Side-chain changes in a minibinder against a Bacillota endonuclease

The site posed a problem of mixed chemistry: a helical binder had to cover a β-sheet surface where hydrophobic side chains lie among charged groups and exposed backbone. The target was a DNA/RNA non-specific endonuclease family protein from Bacillota, possibly a single domain of it. All structures and binding effects here were computed, and only experiments could confirm them.

Target sequence: MKSYVEYIDSNGYKYATDSSGRIANAQGDLQLGEGIRNPYAQRTVGGADRLPTDDGGHLIGKQFNGSGQIDNLVPQNSGINRSGGEWYKMEQNWANALNEGSKVKVDITPNYSGNVARTHSFNVDYWIDGEKFIQIIMNP

Starting binder sequence: MTDDEFAARSIKSTKEEVYRITGSEEEAKAAQDELDAISAQSATAEEMLRRISDSANRILRELRREQ

Folding the sequences together gives this model.
């Protein structure tokens, strides 16, 4: 992607890229929805740096109407992304809160080590009804 | 970027929230010092990042109970 791009989508989600054109941030006030998948983008994200055990993971999940395009997809370990994983549990917490009528805001920063396209870890700040939580999730 | 820099983001975020809750620079600095000590004491980067996350949320949870 182009370096140093920022934009806000129709759902109010802000996406940004870094100096190398990698995803730098995804944030917004979450809503429940059924986003549209891009299976090609999901299979190919990360290019040569993708591991066989990676999913094309959404930063802002499909269940929150997150973008299905390369602006919101990262190579993400399937163990954290799928049922029982740390990322999955965090997203379930958000979905449960939204279903109970709480407001959820997220601010997701993928971290990189060096010049690789694969994410090393994620710094995640989120708020449930204004109460802040902090989480760092490794991407093994 | 380095694992220390990833940790520093969360430590800064925690310090700012402690200040927002308490209005106290002293309490915000104490939270920062506690989290910085985890960075200095941890054997691996993975241990450091997990312990910082856990401790940050514990600090914020305890402050919210006191309010």
């Amino acid at each position: 992607m182009k370096s140093y791009v920022e934009y806000i989508d129709s759902n109010g989600y802000k996406y940004a890229t870094d100096s190398s054109g990698r995803i730098a941030n995804a944030q917004g006030d979450l809503q429940l929805g059924e986003g549209i998948r891009n299976p090609y983008a999901q299979r190919t994200v990360g290019g040569a740096d993708r591991l066989p055990t990676d999913d094309g993971g959404h930063l802002i999940g499909k269940q929150f109407n997150g973008s299905g395009q390369i602006d919101n997809l990262v190579p993400q370990n399937s163990g954290i992304n799928r049922s029982g994983g740390e990322w999955y549990k965090m997203e379930q917490n958000w979905a449960n809160a939204l279903n109970e009528g709480s407001k959820v805001k997220v601010d997701i920063t993928p971290n990189y080590s060096g010049n690789v396209a694969r994410t090393h870890s994620f710094n995640v700040d989120y708020w449930i009804d204004g109460e802040k939580f902090i989480q760092i999730i490794m991407n093994p | 970027m380095t694992d220390d820099e990833f940790a520093a983001r969360s430590i800064k975020s925690t310090k700012e929230e402690v200040y927002r809750i308490t209005g106290s620079e002293e309490e915000a600095k104490a939270a920062q010092d506690e989290l910085d000590a985890i960075s200095a004491q941890s054997a691996t980067a993975e241990e450091m990042l997990r312990r910082i996350s856990d401790s940050a949320n514990r600090i914020l949870r305890e402050l919210r109970r006191e309010q």

The 67-residue binder met the target through helices 1 and 3, with helix 3 lying along the target strand from Glu131 to Met138. Each mutant was made from, and compared with, the incumbent, the best design up to that point. Every changed residue belonged to the binder.

Ser10 to Phe with Glu46 to Arg was predicted to diminish binding sharply. Ser10, in helix 1, had hydrogen-bonded to target Asn123 and touched Ile136, while Glu46, in helix 3, had rested on target Met138. The mutant could not be placed reliably, leaving no new contacts to explain the loss.

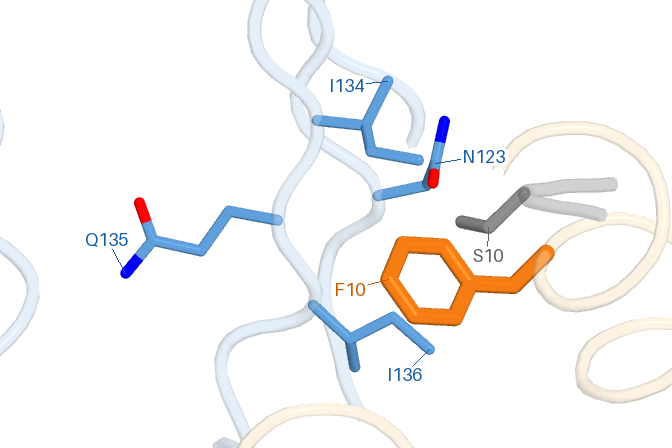
Ser10 to Phe near target Asn123 and Ile134 to Ile136, with the old side chain gray, the new one orange and target residues blue. Throughout, dashed lines are the polar contacts of just the one model drawn; the text follows the consensus of the predictions, so the two can differ.

Thr14 to Trp with Asn57 to Val greatly underperformed in silico. Thr14 had only grazed target Ile134, but Asn57 had hydrogen-bonded to its backbone, which a valine side chain cannot do. That loss or the bulk of tryptophan may explain why no dependable complex emerged.

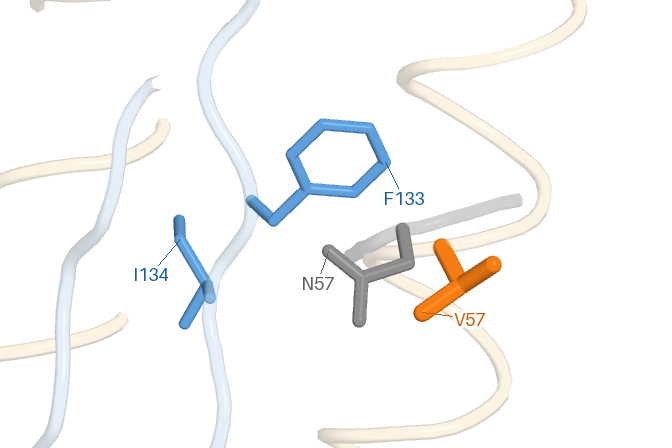
Asn57 to Val, laid onto the incumbent's pose, beside target Phe133 and Ile134.

With Thr14 to Ile and Arg64 to Lys, computed binding went down steeply, and the placement was again uncertain. Arg64, late in helix 3, had formed a salt bridge with target Glu131 and a hydrogen bond to the Lys132 backbone. Lysine keeps the charge but may not span both partners, although the Thr14 change could also have been responsible.

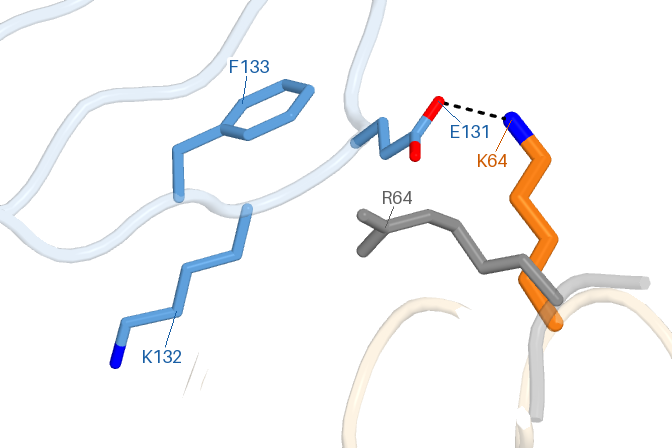
Arg64 to Lys beside target Glu131, Lys132 and Phe133.

The modelled interaction got much weaker with Phe6 to Tyr, Ser53 to Asn and Glu66 to Gln. Tyr6 kept the contacts with target Asn111 and His120 and added a hydrogen bond to the Tyr112 backbone. Asn53 preserved the bond to the target's Ile136 backbone, and position 66 stayed off the interface. Binder Ala56 lost target Ile134, perhaps because the larger Asn53 displaced helix 3, but the contacts hardly accounted for so large a drop.

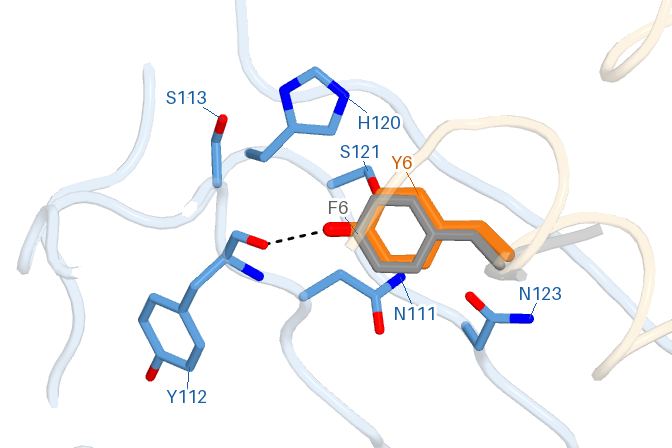
Phe6 to Tyr among target Asn111, Tyr112, His120 and their neighbours.

Ala40 to Tyr with Ser53 to Glu was predicted to diminish binding severely, and gave no trustworthy pose. Ala40, in helix 2, had made no lasting target contact. Ser53 had sat against target Gln135 and bonded to the Ile136 backbone, a close approach that may leave little room for a longer side chain.

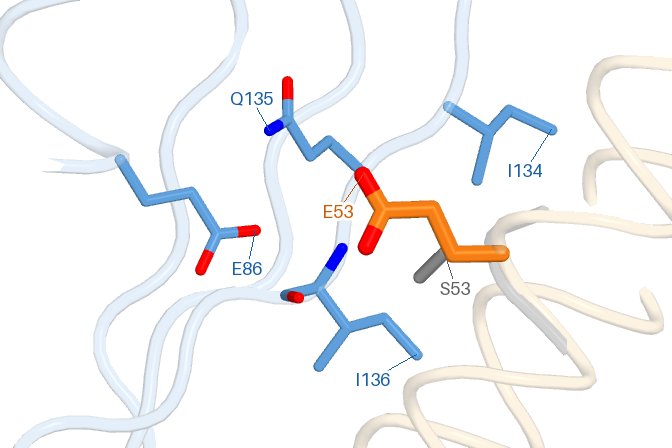
Ser53 to Glu, laid onto the incumbent's pose, near target Glu86 and Ile134 to Ile136.

Computed binding went down with Arg9 to Lys and Ser10 to Asn. Lys9 gained a hydrogen bond to target Thr109 but lacked the arginine's contact with Asn123, while Asn10 reproduced the serine's contacts. Binder Phe6 traded target His120 for Phe122 and Ile136 and lost its backbone bond to Asn123, suggesting a less favorable seating of helix 1.

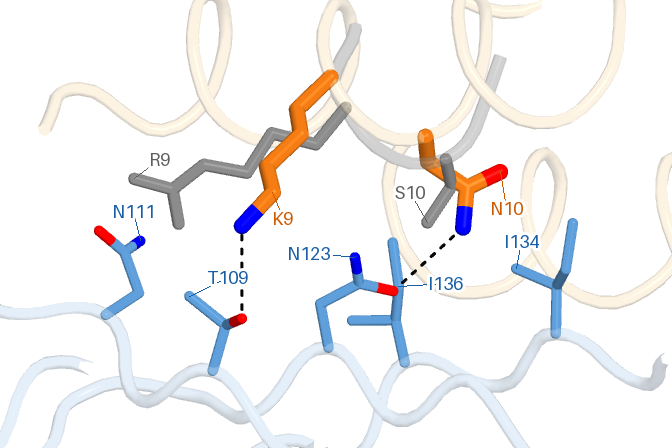
Ser10 to Asn and Arg9 to Lys near target Thr109, Asn123 and Ile136.

A mutant combining Asp3 to His, Ser10 to Gly and Asn57 to Met underperformed badly in silico. It replaced the side chains that had hydrogen-bonded to target His120, Asn123 and the Ile134 backbone, respectively, and glycine also tends to loosen a helix. With the complex poorly defined, the causes could not be separated.

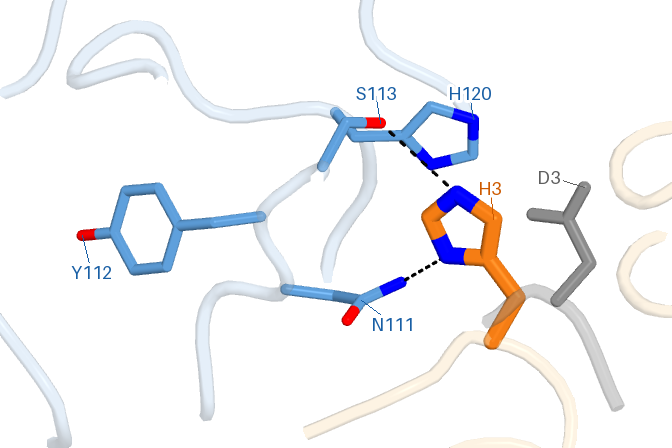
Asp3 to His near target His120 and Asn111 to Ser113.

Arg20 to Thr, Glu46 to Leu and Arg64 to Ser together made the modelled interaction far weaker, with no reliable placement. Arg20 had merely brushed target Gly130, and leucine could in principle suit target Met138. A plausible cause was Ser64, which is short and lacks the charge to pair with target Glu131.

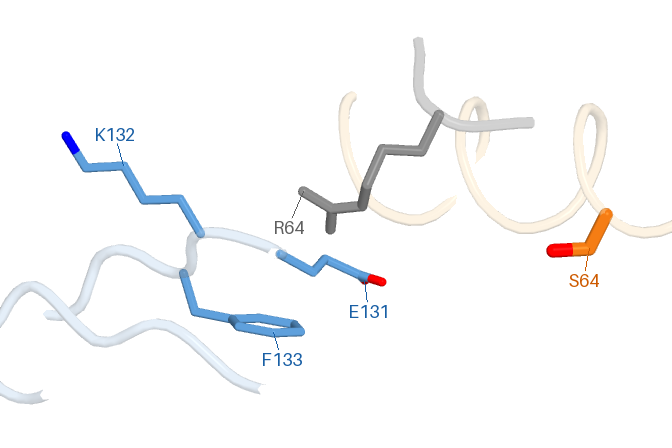
Arg64 to Ser, laid onto the incumbent's pose, beside target Glu131, Lys132 and Phe133.

Phe6 to Tyr, Ser10 to Phe and Leu49 to Tyr were together predicted to boost binding greatly, and this mutant became the incumbent. Tyr6 again bonded to the target's Tyr112 backbone. Phe10 gave up the bond to target Asn123 and lay across Ile134, Gln135 and Ile136. In helix 3, Leu49 had reached only target Ile136, whereas Tyr49 also covered Ser121, Ile137 and Met138. Broader burial of the hydrophobic strand probably outweighed the lost polar bonds, including those from binder Ser13 to target Asp125 and Lys132. Tyr6 and Phe10 had each appeared in poorer mutants, so their value seemed to depend on the accompanying changes.

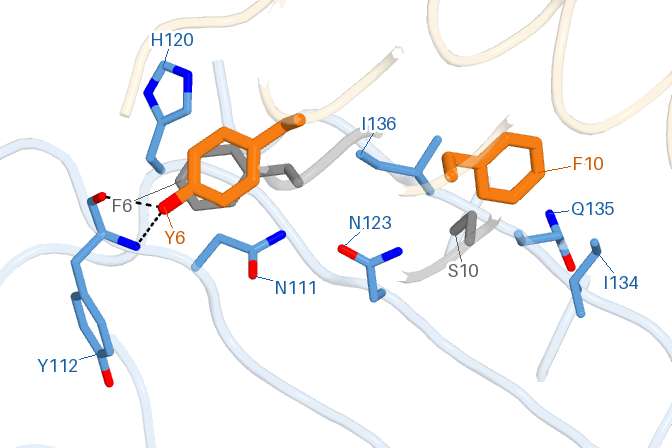
Phe6 to Tyr and Ser10 to Phe against target Tyr112, His120, Ile134 to Ile136 and nearby residues.

Computed binding fell steeply with Asp3 to Pro and Tyr6 to Phe. These changes removed the groups that had bonded to target His120 and the Tyr112 backbone. The pose became uncertain, possibly because the start of helix 1 had lost its polar anchors.

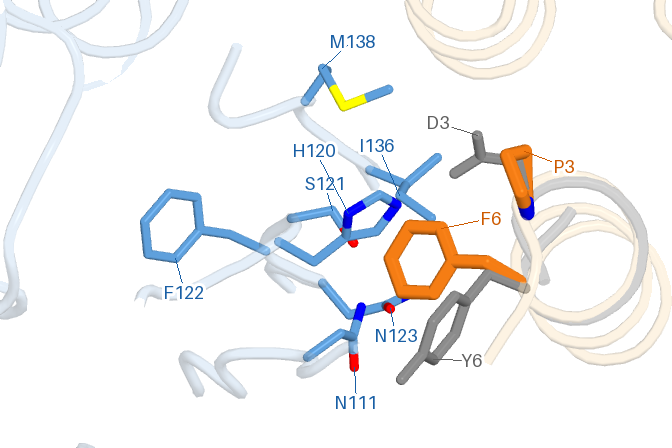
Tyr6 to Phe and Asp3 to Pro, laid onto the incumbent's pose, near target Asn111, His120 and Asn123.

Asp3 to Lys, Glu17 to Ala and Arg50 to Gln underperformed in silico as a set. Their former contacts with target His120, Lys132 and Glu86, respectively, disappeared, and the binder adopted a different pose. Complementary charges around the hydrophobic centre may have helped to fix its orientation.

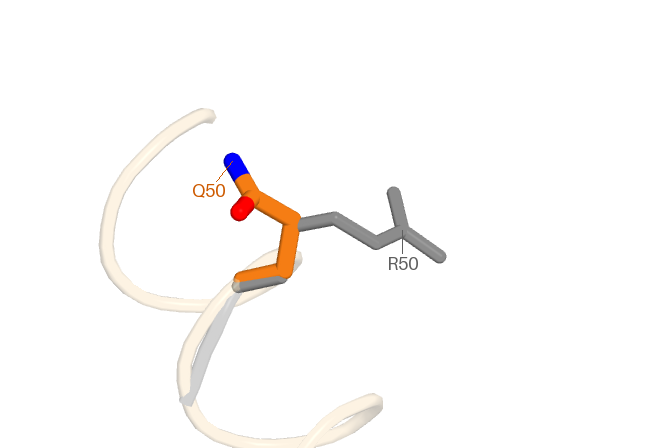
Arg50 to Gln, with the old binder laid onto the new pose and no target residue close enough to be drawn.

The modelled interaction got stronger with Val18 to Ala and Glu46 to Arg, and both were carried forward. Position 18 made no lasting target contact in either form. Arg46 kept the contact with target Met138 and added a salt bridge to Glu86, while binder Glu17 formed one with target Lys132. Placing a positive charge near Glu86 was the likelier benefit, although it had not sufficed earlier alongside Phe10 alone.

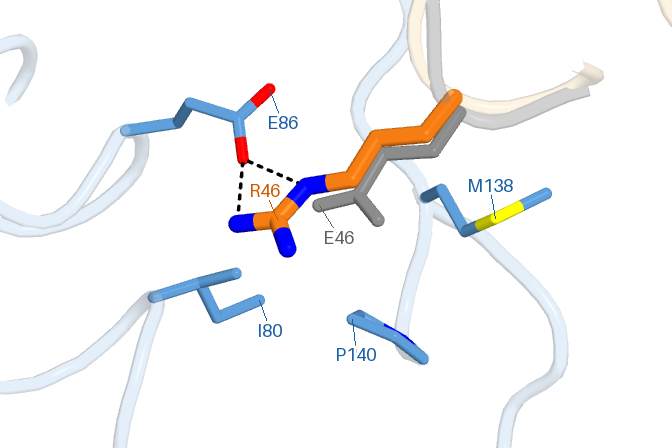
Glu46 to Arg among target Ile80, Glu86, Met138 and Pro140.

Phe10 to Glu, Tyr49 to Arg and Arg61 to Lys were jointly predicted to diminish binding drastically, and no credible pose was found. Arg61 had scarcely reached target Glu131. The other changes put charges where aromatic rings had covered target Ile136 and its neighbours, probably a costly exchange on a nonpolar surface.

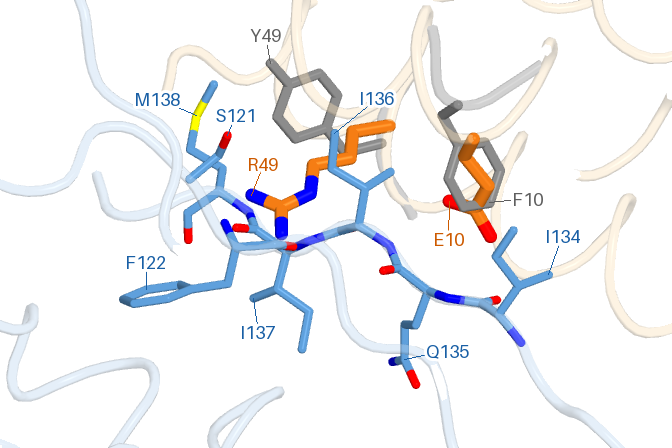
Phe10 to Glu and Tyr49 to Arg, laid onto the incumbent's pose, over target Ser121 and Ile134 to Met138.

With Ser13 to Val and Arg46 to Trp, computed binding went down. Ser13 had skimmed target Ile134, and Val13 made no stable contact. Trp46 lay against target Met138 and Pro140 but forfeited the Glu86 salt bridge, which added nonpolar contacts apparently could not replace.

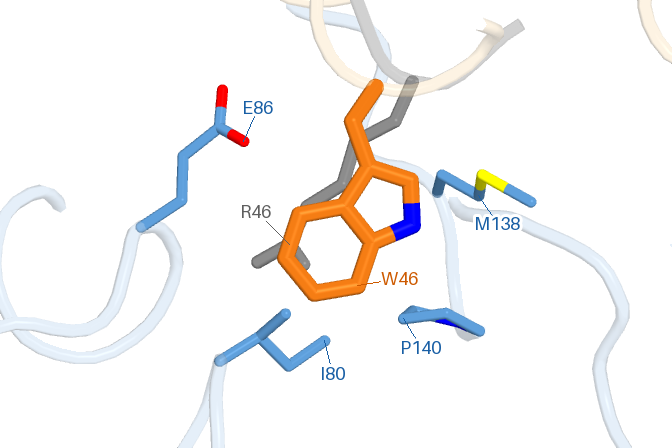
Arg46 to Trp among target Ile80, Glu86, Met138 and Pro140.

Ala45 to Pro, Tyr49 to Ser and Arg64 to Pro weakened the modelled interaction. Pro45 settled against target Met138, but Ser49 no longer reached Ser121 or Ile137, and Pro64 lost the links to target Glu131 and Lys132. The prolines may also have distorted helix 3.

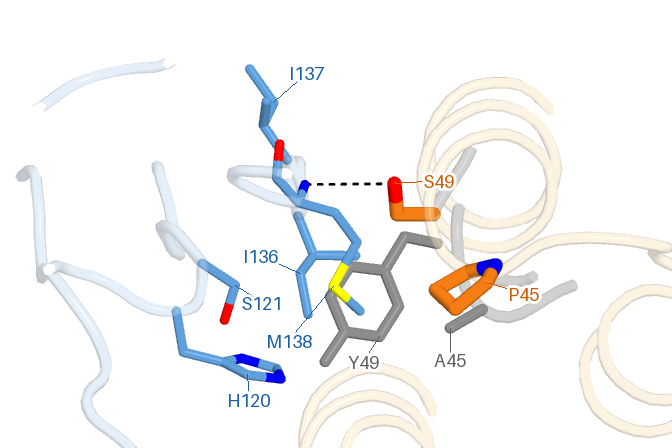
Tyr49 to Ser and Ala45 to Pro near target Ser121 and Ile136 to Met138.

Ser13 to Tyr with Arg61 to Lys outperformed the incumbent in silico and replaced it. Where serine had only skimmed target Ile134, Tyr13 leaned on it and hydrogen-bonded to Asp125 and Lys132. Binder Met1 also gained a backbone bond to target Ser113. Lys61 remained peripheral, so the gain probably came from tyrosine, whose ring and hydroxyl suit a boundary between nonpolar and charged surface.

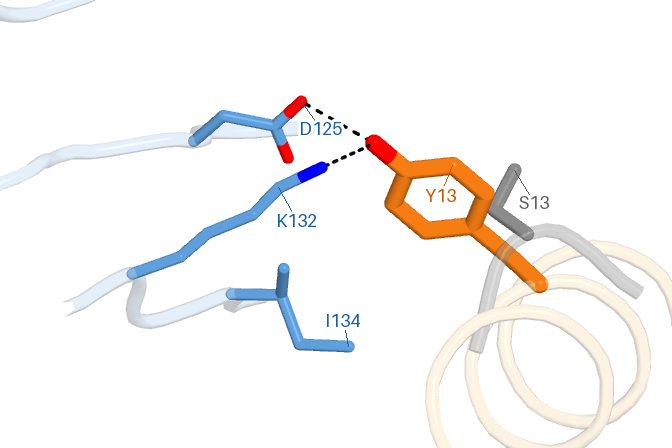
Ser13 to Tyr beside target Asp125, Lys132 and Ile134.

Asp3 to Glu with Phe10 to Tyr was predicted to diminish binding markedly. Glu3 kept the bond to target His120, and Tyr10 added bonds to target Asp125 and the Val124 backbone. However, binder Tyr13 lost Asp125, and Met1 lost target Ser113. The tyrosines may have competed for one partner, so extra hydrogen bonds at position 10 did not ensure a gain.

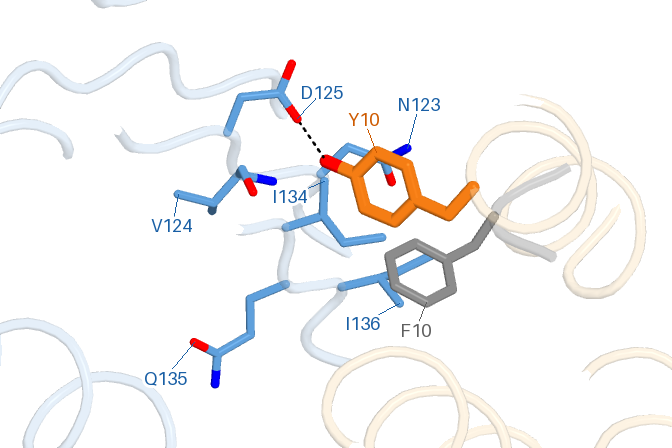
Phe10 to Tyr among target Asn123, Val124, Asp125 and Ile134 to Ile136.

Computed binding dropped sharply with Tyr13 to Val and Arg46 to Lys. Val13 lost all of the tyrosine's target contacts. Arg46 had by then engaged target Glu86, Met138 and the Gly79 backbone, whereas Lys46 kept only Met138, suggesting that positive charge alone was insufficient.

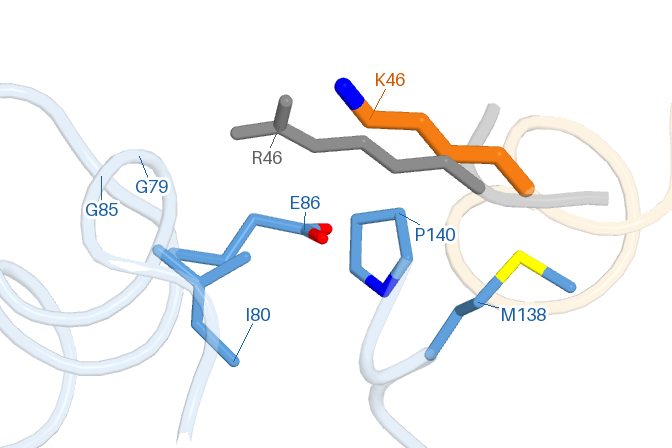
Arg46 to Lys near target Gly79, Glu86 and Met138.

The best design overall was therefore the mutant that introduced Tyr13 and Lys61, which also carried Tyr6, Phe10, Ala18, Arg46 and Tyr49. It far outperformed the starting binder in silico, with a confidently modelled interface.

Final binder sequence: MTDDEYAARFIKYTKEEAYRITGSEEEAKAAQDELDAISAQSATAREMYRRISDSANRILKELRREQ

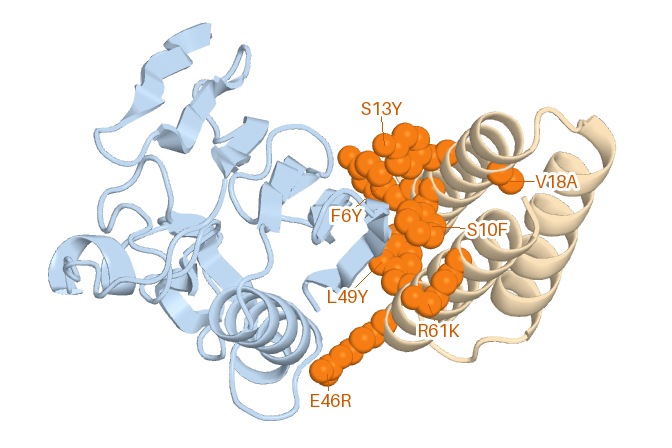
The final complex, with the target pale blue, the binder pale orange and side chains that differ from the start as orange spheres.

The predictions favored aromatic cover over the target's Ile134 to Met138 stretch, supplied by binder Phe10 and Tyr49, with polar anchors around it. These were Asp3 for target His120, Tyr6 for the Tyr112 backbone, Tyr13 for Asp125 and Lys132, Glu17 for Lys132, Arg46 for Glu86 and Arg64 for Glu131. Binder Ser53 and Asn57 supplied compact hydrogen-bonding groups for the exposed strand backbone. Because changes always came in combination, these preferences remained inferences. The predictions argued against charges over the hydrophobic centre, a hydroxyl on the ring at position 10, larger residues at 53, prolines in helix 3, and replacing the arginine at 46 or 64, even with lysine.